Designing an antibody against thiamine-phosphate synthase

The target was thiamine-phosphate synthase, an enzyme of vitamin B1 biosynthesis, and the binder was an antibody Fv. All structures and binding outcomes here came from computation, and none was measured.

Target sequence: MRDFRLYAITGEEFHPDRSLQAVMEEAILGGVDIIQLRDKKSHKREVLEKARVLQALAKKYDIPLIINDHIDVALAVDADGIHLGQDDLPLSEARKIMGRDKIIGISTHKIEEAREAEKGGADYIGVGPIFETKSKEDVVDPVTTAYIQQVAHEISIPFVAIGGIKLHNVEQVLDAGATRICMISEIVGAEDVKGTCEVFSTILEQRGIGS

Starting design: VH: EVQLQQSGPELVQPGASVKISCKTSGYDDSNDDQHWVKQSHGKSLEWIGGIDPGQGEISYKQSFKDKATLTVDKSSSTAYMELNSLTSEDSAVYYCATPDNKYWGQGTLVTVSA VL: DILLTQSPAILSVSPGERVSFSCRASQSVTIKLHWFQQRINGSPRLLIEYYMLTASGIPSRFSGSGSGTDFTLTINSVESEDIADYYCQQGRSDIYTFGSGTKLEIK

Structure prediction before any mutation:
Amino acid sequence: MRDFRLYAITGEEFHPDRSLQAVMEEAILGGVDIIQLRDKKSHKREVLEKARVLQALAKKYDIPLIINDHIDVALAVDADGIHLGQDDLPLSEARKIMGRDKIIGISTHKIEEAREAEKGGADYIGVGPIFETKSKEDVVDPVTTAYIQQVAHEISIPFVAIGGIKLHNVEQVLDAGATRICMISEIVGAEDVKGTCEVFSTILEQRGIGS
Amino acid sequence: EVQLQQSGPELVQPGASVKISCKTSGYDDSNDDQHWVKQSHGKSLEWIGGIDPGQGEISYKQSFKDKATLTVDKSSSTAYMELNSLTSEDSAVYYCATPDNKYWGQGTLVTVSA
Amino acid sequence: DILLTQSPAILSVSPGERVSFSCRASQSVTIKLHWFQQRINGSPRLLIEYYMLTASGIPSRFSGSGSGTDFTLTINSVESEDIADYYCQQGRSDIYTFGSGTKLEIK
């Protein structure tokens, strides 16, 4: 998969007065280089409509679009890949459906899960939640930056840190060995989405983490 | 709306101690911990110290390490700063603020009578 | 400690003028430079965070720029309500510092 450093996940509840397209475009213009559609509440037809909007946007800026959970939607819009949690369809079954050329990301919360995902052929893993967060309904207890250190030490596939990452704590995440960060509300709920992403991008660049 | 309400003005004698409270209302859990700022009359703002959000670590400016003690009562959403061994140089307005600096208390005037 | 030097100490301008406030750090604060307004008898009010992000509820006439050691707060068209002291603050280290302040006056 193409390398990435700043990963934004949708969360329309964090911007009720603004369109999904406008918010995600501002994020991309600020330096986001991979996006995920995450919608656990809408009916399938609505999820598909949102996926089409985001796919057009992702194509316009030449960045990957990842669909959370909905393999059928990902195939229907020809998204770049999917993201699955530990209670979702197993990686091996998802790979049969998606094929060899599509991205499959796997959420992990401990090193055993990271090892299984790597062995199973995941294209990337999520590492988190690092800090306490309310952005996702099904969040487990924080795994802290210690888990980042473990993954950086022994996992060879790309990983992205997620969970409660904010401007004030992101440097702890980078110090622990992460070079890829992912946020929901800190990006899409920001009053200045583009500016917030520009500040994150500047922090990454100052650490030698390029786009 | 988040609001920080500080305890009222203090008039104290040299050598005494004072404890200032800062009650937070309308917050989510990340706004319980505060940092504190001193402003002497006609002078700039001076950071005293703060409790790191979510981590519980306390940091102090070196000049305040033996002067100030910061605590939090999470059950009442109230942060406290105790100033000891007061001198006239401690006469100032003291502010509490959320770690992100978005919300500030109204200030507490401490006057140490010479 | 990182020393923040603000200049000038006083800015005196007419309504509608563009003004700029300077803050220089003795060593790099990267992007961790914040700007505050304090009106007479008021508490500090966050204007700009992380050198460039306008805080919630702050008029669009306020903007911030710079990086590293040299930072600027700008008011594009000064209004009478902008009469205040303005402070920069660095947050790069566990020990935060404020600048000495710049007083804005209206002629």
């Amino acid at each position: 998969m193409r390398d990435f450093r700043l990963y934004a996940i949708t969360g329309e509840e964090f911007h009720p007065d603004r369109s999904l397209q406008a918010v995600m475009e501002e994020a991309i213009l600020g330096g986001v280089d991979i996006i995920q559609l995450r919608d656990k509440k809408s009916h399938k037809r609505e999820v598909l409509e949102k996926a089409r909007v985001l796919q057009a946007l992702a194509k316009k800026y030449d960045i990957p679009l990842i669909i959370n959970d909905h393999i059928d939607v990902a195939l229907a819009v020809d998204a770049d890949g999917i993201h699955l949690g530990q209670d979702d369809l197993p990686l091996s079954e998802a790979r049969k459906i998606m094929g060899r050329d599509k991205i499959i990301g796997i959420s992990t919360h401990k090193i055993e899960e990271a090892r299984e995902a790597e062995k199973g052929g995941a294209d990337y893993i999520g590492v988190g939640p690092i800090f306490e967060t309310k952005s996702k309904e099904d969040v487990v207890d924080p795994v802290t930056t210690a888990y980042i250190q473990q993954v950086a030490h022994e996992i060879s596939i790309p990983f992205v840190a997620i969970g409660g990452i904010k401007l004030h704590n992101v440097e702890q995440v980078l110090d622990a060995g992460a070079t890829r960060i992912c946020m929901i509300s800190e990006i899409v709920g920001a009053e200045d989405v583009k500016g917030t992403c520009e500040v994150f991008s500047t922090i990454l660049e100052q650490r030698g983490i390029g786009s | 709306e988040v609001q920080l309400q500080q305890s009222g003005p203090e008039l104290v004698q040299p050598g005494a101690s004072v404890k200032i409270s800062c009650k937070t209302s309308g917050y989510d859990d990340s706004n319980d911990d505060q940092h504190w700022v001193k402003q002497s009359h006609g002078k700039s703002l001076e950071w005293i110290g703060g409790i790191d959000p979510g981590q519980g670590e306390i940091s102090y400016k070196q000049s305040f390490k033996d002067k100030a003690t910061l605590t939090v009562d999470k059950s009442s959403s109230t942060a406290y700063m105790e100033l000891n061994s007061l001198t006239s140089e401690d006469s100032a307005v003291y502010y509490c603020a959320t770690p992100d600096n978005k919300y500030w208390g109204q200030g507490t005037l401490v006057t140490v009578s010479a | 400690d990182i020393l923040l030097t603000q200049s000038p100490a006083i800015l005196s301008v007419s309504p509608g003028e563009r003004v700029s406030f300077s803050c220089r750090a003795s060593q790099s604060v990267t992007i961790k430079l914040h700007w505050f307004q304090q009106r007479i008898n008021g508490s500090p009010r966050l204007l700009i965070e992380y050198y460039m992000l306008t805080a919630s509820g702050i008029p669009s006439r306020f903007s911030g720029s710079g990086s590293g050691t040299d930072f600027t707060l700008t008011i594009n068209s000064v209004e009478s309500e902008d009469i205040a002291d303005y402070y920069c603050q660095q947050g790069r280290s566990d020990i935060y510092t404020f600048g000495s302040g710049t007083k804005l006056e209206i002629k």

The site comprised helical residues V170, E171, Q172, G195, T196, E198, V199, T202 and I203, together with loop residues L167, H168, E191 and D192. Binder residues are labelled HC (heavy chain) or LC (light chain), numbered sequentially along each chain, while unlabelled residues belong to the target. Each candidate was made from the working design, the best so far, and compared with it.

Candidate 1. Following HC D29G + LC Y50T, the binder was predicted to bind less tightly. LC Y50, in CDR-L2, had rested against L167 and V199 and hydrogen-bonded to the H168 backbone, whereas HC D29 had only grazed E132 and K134. The candidate could not be placed with confidence. Threonine may have been too short to replace the ring, although the paired substitutions left the cause open. Neither was kept.

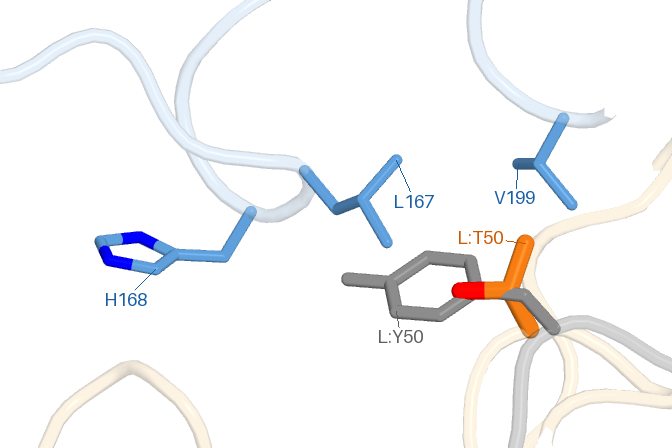
LC Y50T beside target L167, H168 and V199, with the old side chain gray, the new one orange and target residues blue. The close-ups each come from a single predicted structure, whose polar contacts are dashed; the text follows the consensus of the predictions, so the two can differ.

Candidate 2. The short version for HC D52T + LC I31L: better predicted binding. In CDR-L1, leucine lay against V199, T202 and I203, the same largely nonpolar patch that isoleucine had covered. HC position 52 went from having no stable contact to brushing Q172. These small differences did not explain the gain, but both substitutions entered the working design.

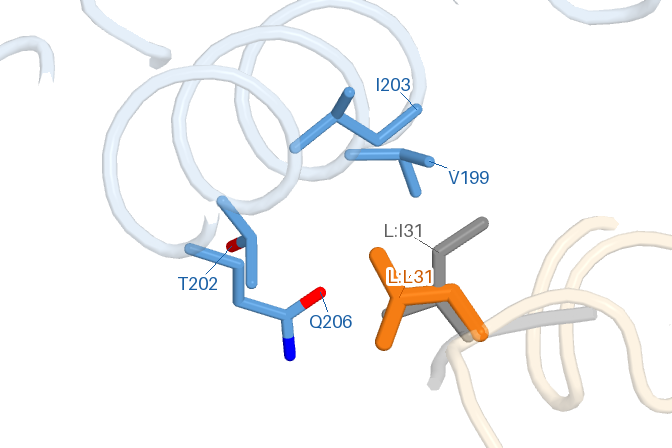
LC I31L with target V199, T202, I203 and Q206.

Candidate 3. Provided LC M52K was present, the binder's hold was expected to tighten. In the working design, this CDR-L2 methionine had only skimmed G195 and E198. Lysine formed a salt bridge with E198, which suggested that a long, positively charged side chain made better use of the neighbouring acid. It was carried forward.

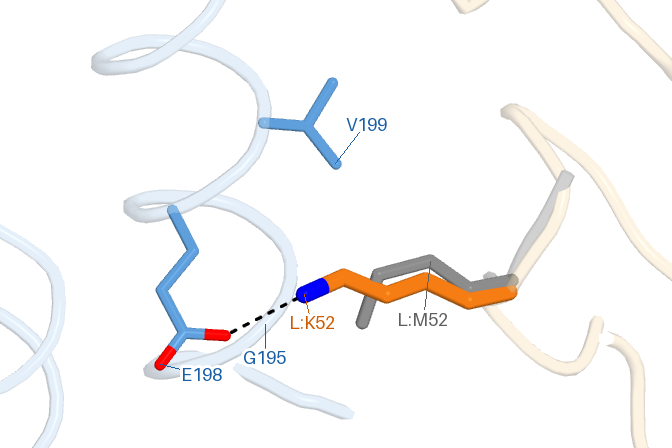
LC M52K with target G195, E198 and V199.

Candidate 4. Following HC D32E + HC D100F + LC L31V, the binder was predicted to bind more tightly. LC V31 reached V199, T202 and I203, where leucine had by then been contacting only V199 and T202. In CDR-H3, phenylalanine took over aspartate's contact with H168, plausibly offering the histidine ring a broader surface. HC position 32 still made no lasting contact, and LC Y50 lost a hydrogen bond to the L167 backbone. No single substitution could be credited, and all three were kept.

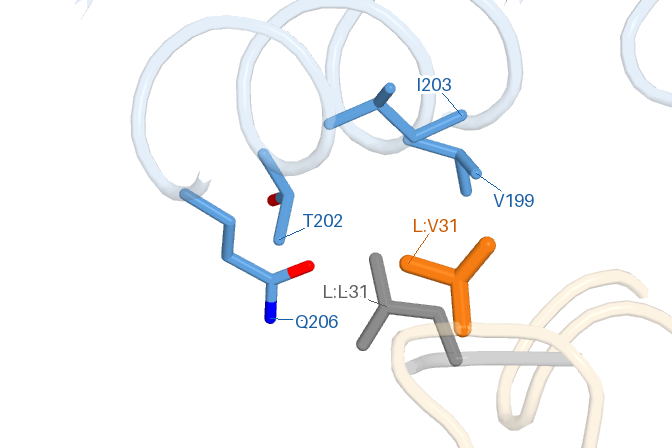
LC L31V with target V199, T202, I203 and Q206.

Candidate 5. The short version for LC T30G: about the same predicted binding. Threonine had made glancing contact with E171 and Q206, and glycine only with Q206. This side chain apparently contributed little, and the working design stayed as it was.

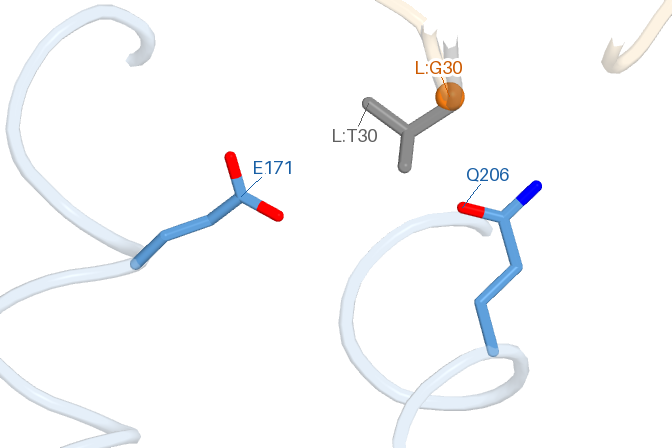
LC T30G with target E171 and Q206.

Candidate 6. With LC Y50R present, the binder's hold was expected to loosen sharply. Tyrosine had leaned on L167 and hydrogen-bonded to the H168 backbone, but with arginine no reliable pose emerged. A flexible, charged side chain probably suited this nonpolar spot poorly. The substitution stood alone, making it direct evidence for the tyrosine, which was retained.

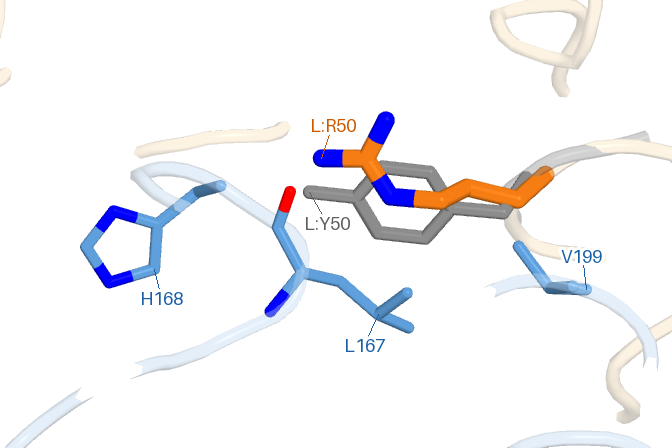
LC Y50R with target L167, H168 and V199.

Candidate 7. Following HC F100V + LC K52N, the binder was predicted to bind far less tightly. Valine gave up phenylalanine's contact with H168. Lysine had lain along G195 and V199 while pairing with E198, whereas the shorter, neutral asparagine just brushed V199. Elsewhere, HC N31 settled against E132 and HC E32 formed a salt bridge with K166, evidently without making up for the losses. The pair was discarded.

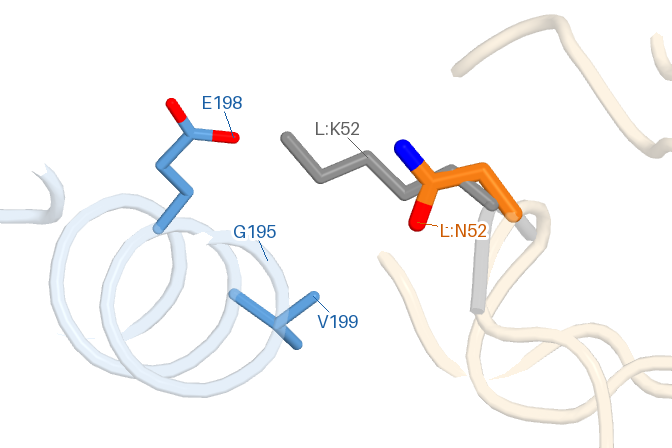
LC K52N with target G195, E198 and V199.

Candidate 8. The short version for LC L53M: much worse predicted binding. This CDR-L2 leucine had nestled against G195, T196 and V199. Methionine kept T196 and V199 but exchanged G195 for L167. Both side chains are hydrophobic, so the size of the drop suggested a need for leucine's particular shape, perhaps to fit the space beside the glycine. Leucine stayed.

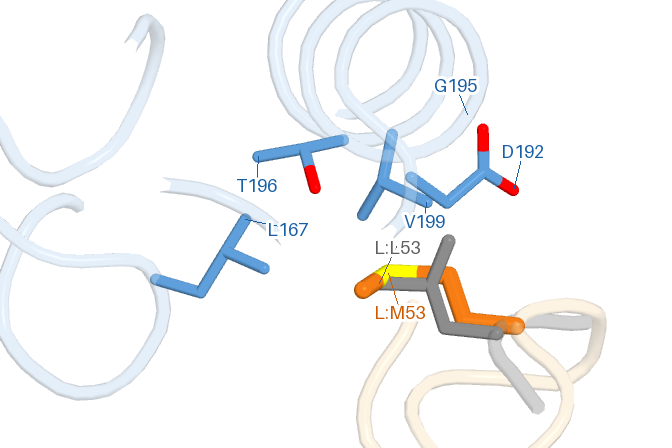
LC L53M with target L167, D192, G195, T196 and V199.

Candidate 9. With HC D28A + LC L53I present, the binder's hold was expected to weaken greatly. HC D28 had only grazed K134, while LC L53 had covered G195, T196 and V199. The candidate had no dependable pose. Isoleucine branches closer to the backbone than leucine, so a shape mismatch was again plausible, though the HC substitution could have contributed. Both were dropped.

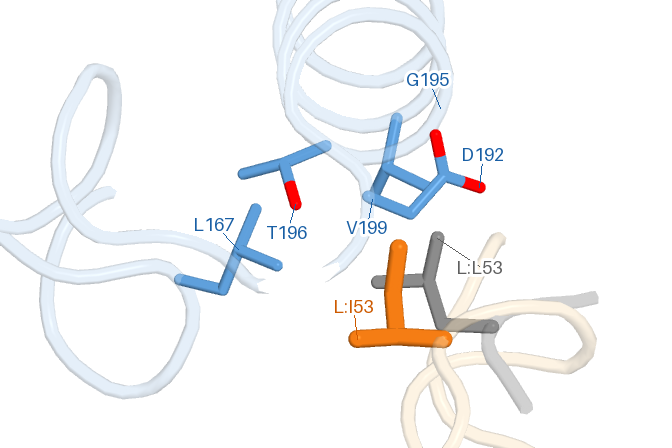
LC L53I with target L167, D192, G195, T196 and V199.

Candidate 10. Following HC N31A + LC V31I, the binder was predicted to bind less tightly. HC position 31 skimmed E132 both before and after. LC I31 held only I203, losing valine's contacts with V199 and T202. Isoleucine had reached all three in the starting design, so its fit seemed to depend on the surrounding residues. Neither substitution was adopted.

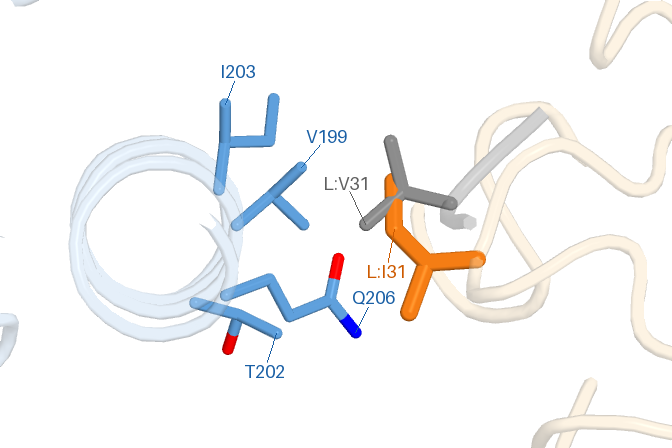
LC V31I with target V199, T202, I203 and Q206.

Candidate 11. The short version for HC F100L + LC K52N: much worse predicted binding. Leucine, like valine earlier, made no stable contact with H168. Asparagine again lost the E198 salt bridge and the G195 contact, keeping only a light touch on V199, and the binder shifted on the target. Because LC K52N accompanied both replacements of HC F100, their effects could not be separated. The working design was unchanged.

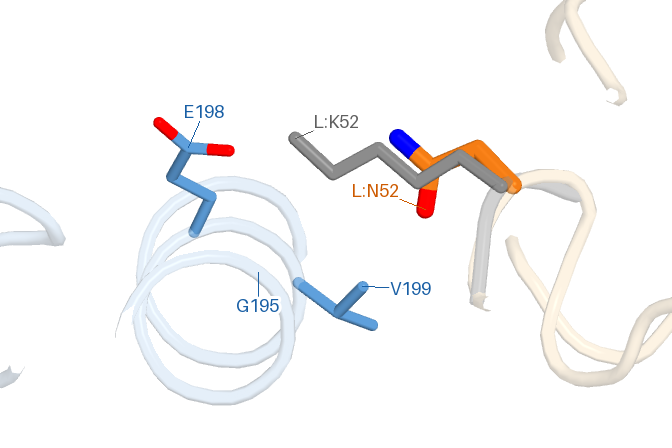
LC K52N with target G195, E198 and V199.

Candidate 12. With HC D29W + LC T30M + LC K52Y present, the binder's hold was expected to loosen markedly. HC position 29 still had no steady partner, while LC M30 gained close contact with Q206 and R207. LC Y52 stayed against G195 but lost V199 and replaced the E198 salt bridge with a hydrogen bond. Losing the charge pair was a plausible cause, though it was not tested alone. None of the three was kept.

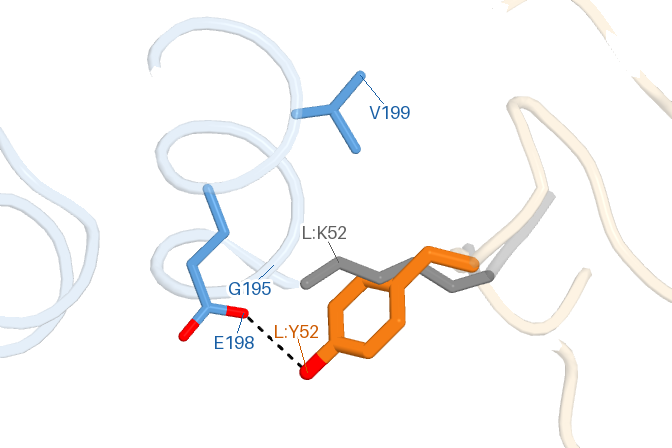
LC K52Y with target G195, E198 and V199.

Candidate 13. Following HC P99E + LC K32Y, the binder was predicted to bind more tightly. In CDR-L1, lysine had formed a salt bridge with E171. Tyrosine instead lay against E171 and hydrogen-bonded to the L167 backbone, and that combination may have outweighed an exposed charge pair. HC position 99 had no stable target contact in either form, but removing proline could have affected CDR-H3 indirectly. Both substitutions joined the working design.

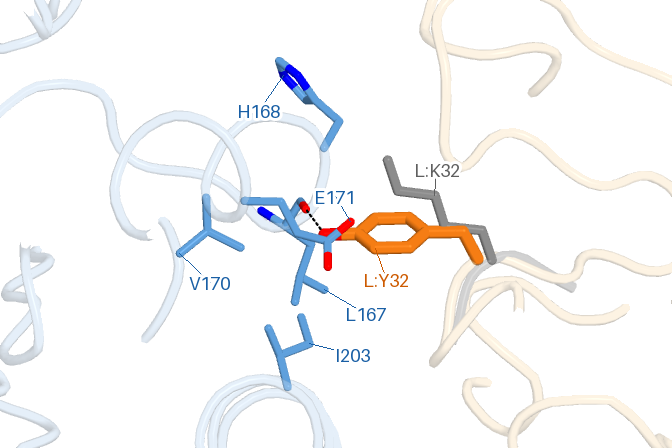
LC K32Y with target L167, H168, V170, E171 and I203.

Candidate 14. The short version for LC T30S + LC Y32I: worse predicted binding. Serine gained a hydrogen bond to Q206, where threonine had by then had no steady contact. Isoleucine, lacking tyrosine's reach and hydroxyl, lost the bond to the L167 backbone and only grazed E171. That loss probably exceeded the gain, and the pair was set aside.

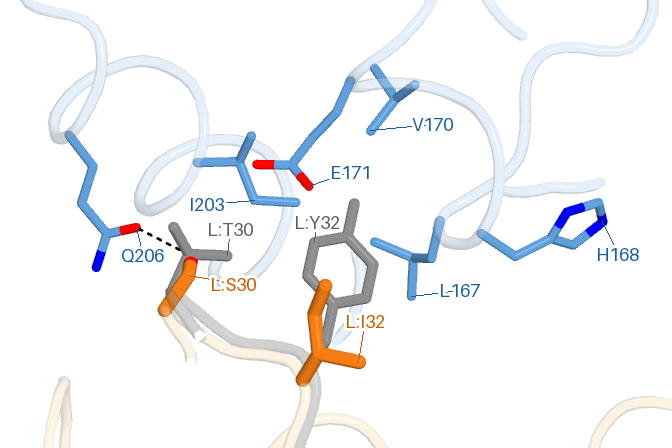
LC Y32I and LC T30S with target L167, H168, V170, E171, I203 and Q206.

Candidate 15. With LC Y50W + LC K52R + LC L53N present, the binder's hold was expected to weaken greatly. Tryptophan preserved the contacts with L167 and V199, and arginine kept V199 and the E198 salt bridge. Asparagine stayed beside G195 and hydrogen-bonded to its backbone, but lost T196 and V199. LC S56 also lost its hydrogen bond to E191. Replacing leucine was a likely contributor, given candidate 8, although the two bulkier neighbours may have mattered too. All three were discarded.

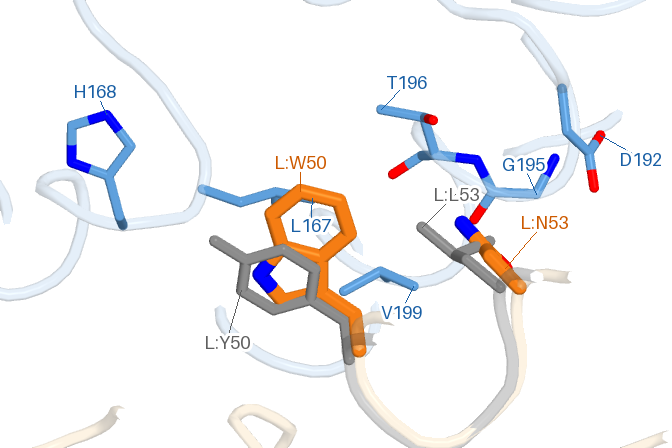
LC L53N and LC Y50W with target L167, H168, D192, G195, T196 and V199.

Candidate 13 was the best design overall, with a confidently modelled interface and much better predicted binding than the start. It differed from the start by HC D32E + HC D52T + HC P99E + HC D100F + LC I31V + LC K32Y + LC M52K.

Final design: VH: EVQLQQSGPELVQPGASVKISCKTSGYDDSNEDQHWVKQSHGKSLEWIGGITPGQGEISYKQSFKDKATLTVDKSSSTAYMELNSLTSEDSAVYYCATEFNKYWGQGTLVTVSA VL: DILLTQSPAILSVSPGERVSFSCRASQSVTVYLHWFQQRINGSPRLLIEYYKLTASGIPSRFSGSGSGTDFTLTINSVESEDIADYYCQQGRSDIYTFGSGTKLEIK

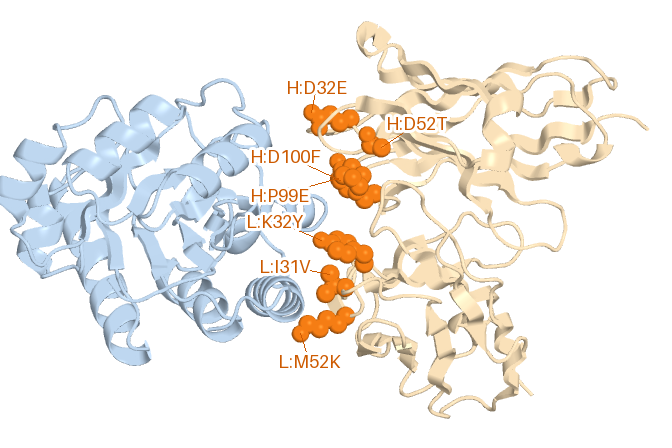
The whole final complex, with the target pale blue, the binder pale orange and side chains that differ from the start as orange spheres.

The predictions favored an interface carried mainly by the light chain, with closely fitted nonpolar contacts around V199. That meant tyrosine at LC 50 against L167 and V199, leucine at LC 53 over G195, T196 and V199, and a compact hydrophobic residue such as valine at LC 31 against V199, T202 and I203. Nearby, they favored a long, positive side chain at LC 52, with lysine the best supported, to pair with E198. The final model also had LC S56 hydrogen-bonded to E191 and LC R92 in a salt bridge with E171, though neither was varied. Tyrosine at LC 32, reaching E171 and the L167 backbone, and phenylalanine at HC 100, against H168, were favored only in combination with other substitutions.

The predictions argued most directly against arginine at LC 50 and methionine at LC 53. Every other candidate that replaced LC Y50, LC K52 or LC L53 also fared worse, and new peripheral contacts did not rescue the candidates that gained them.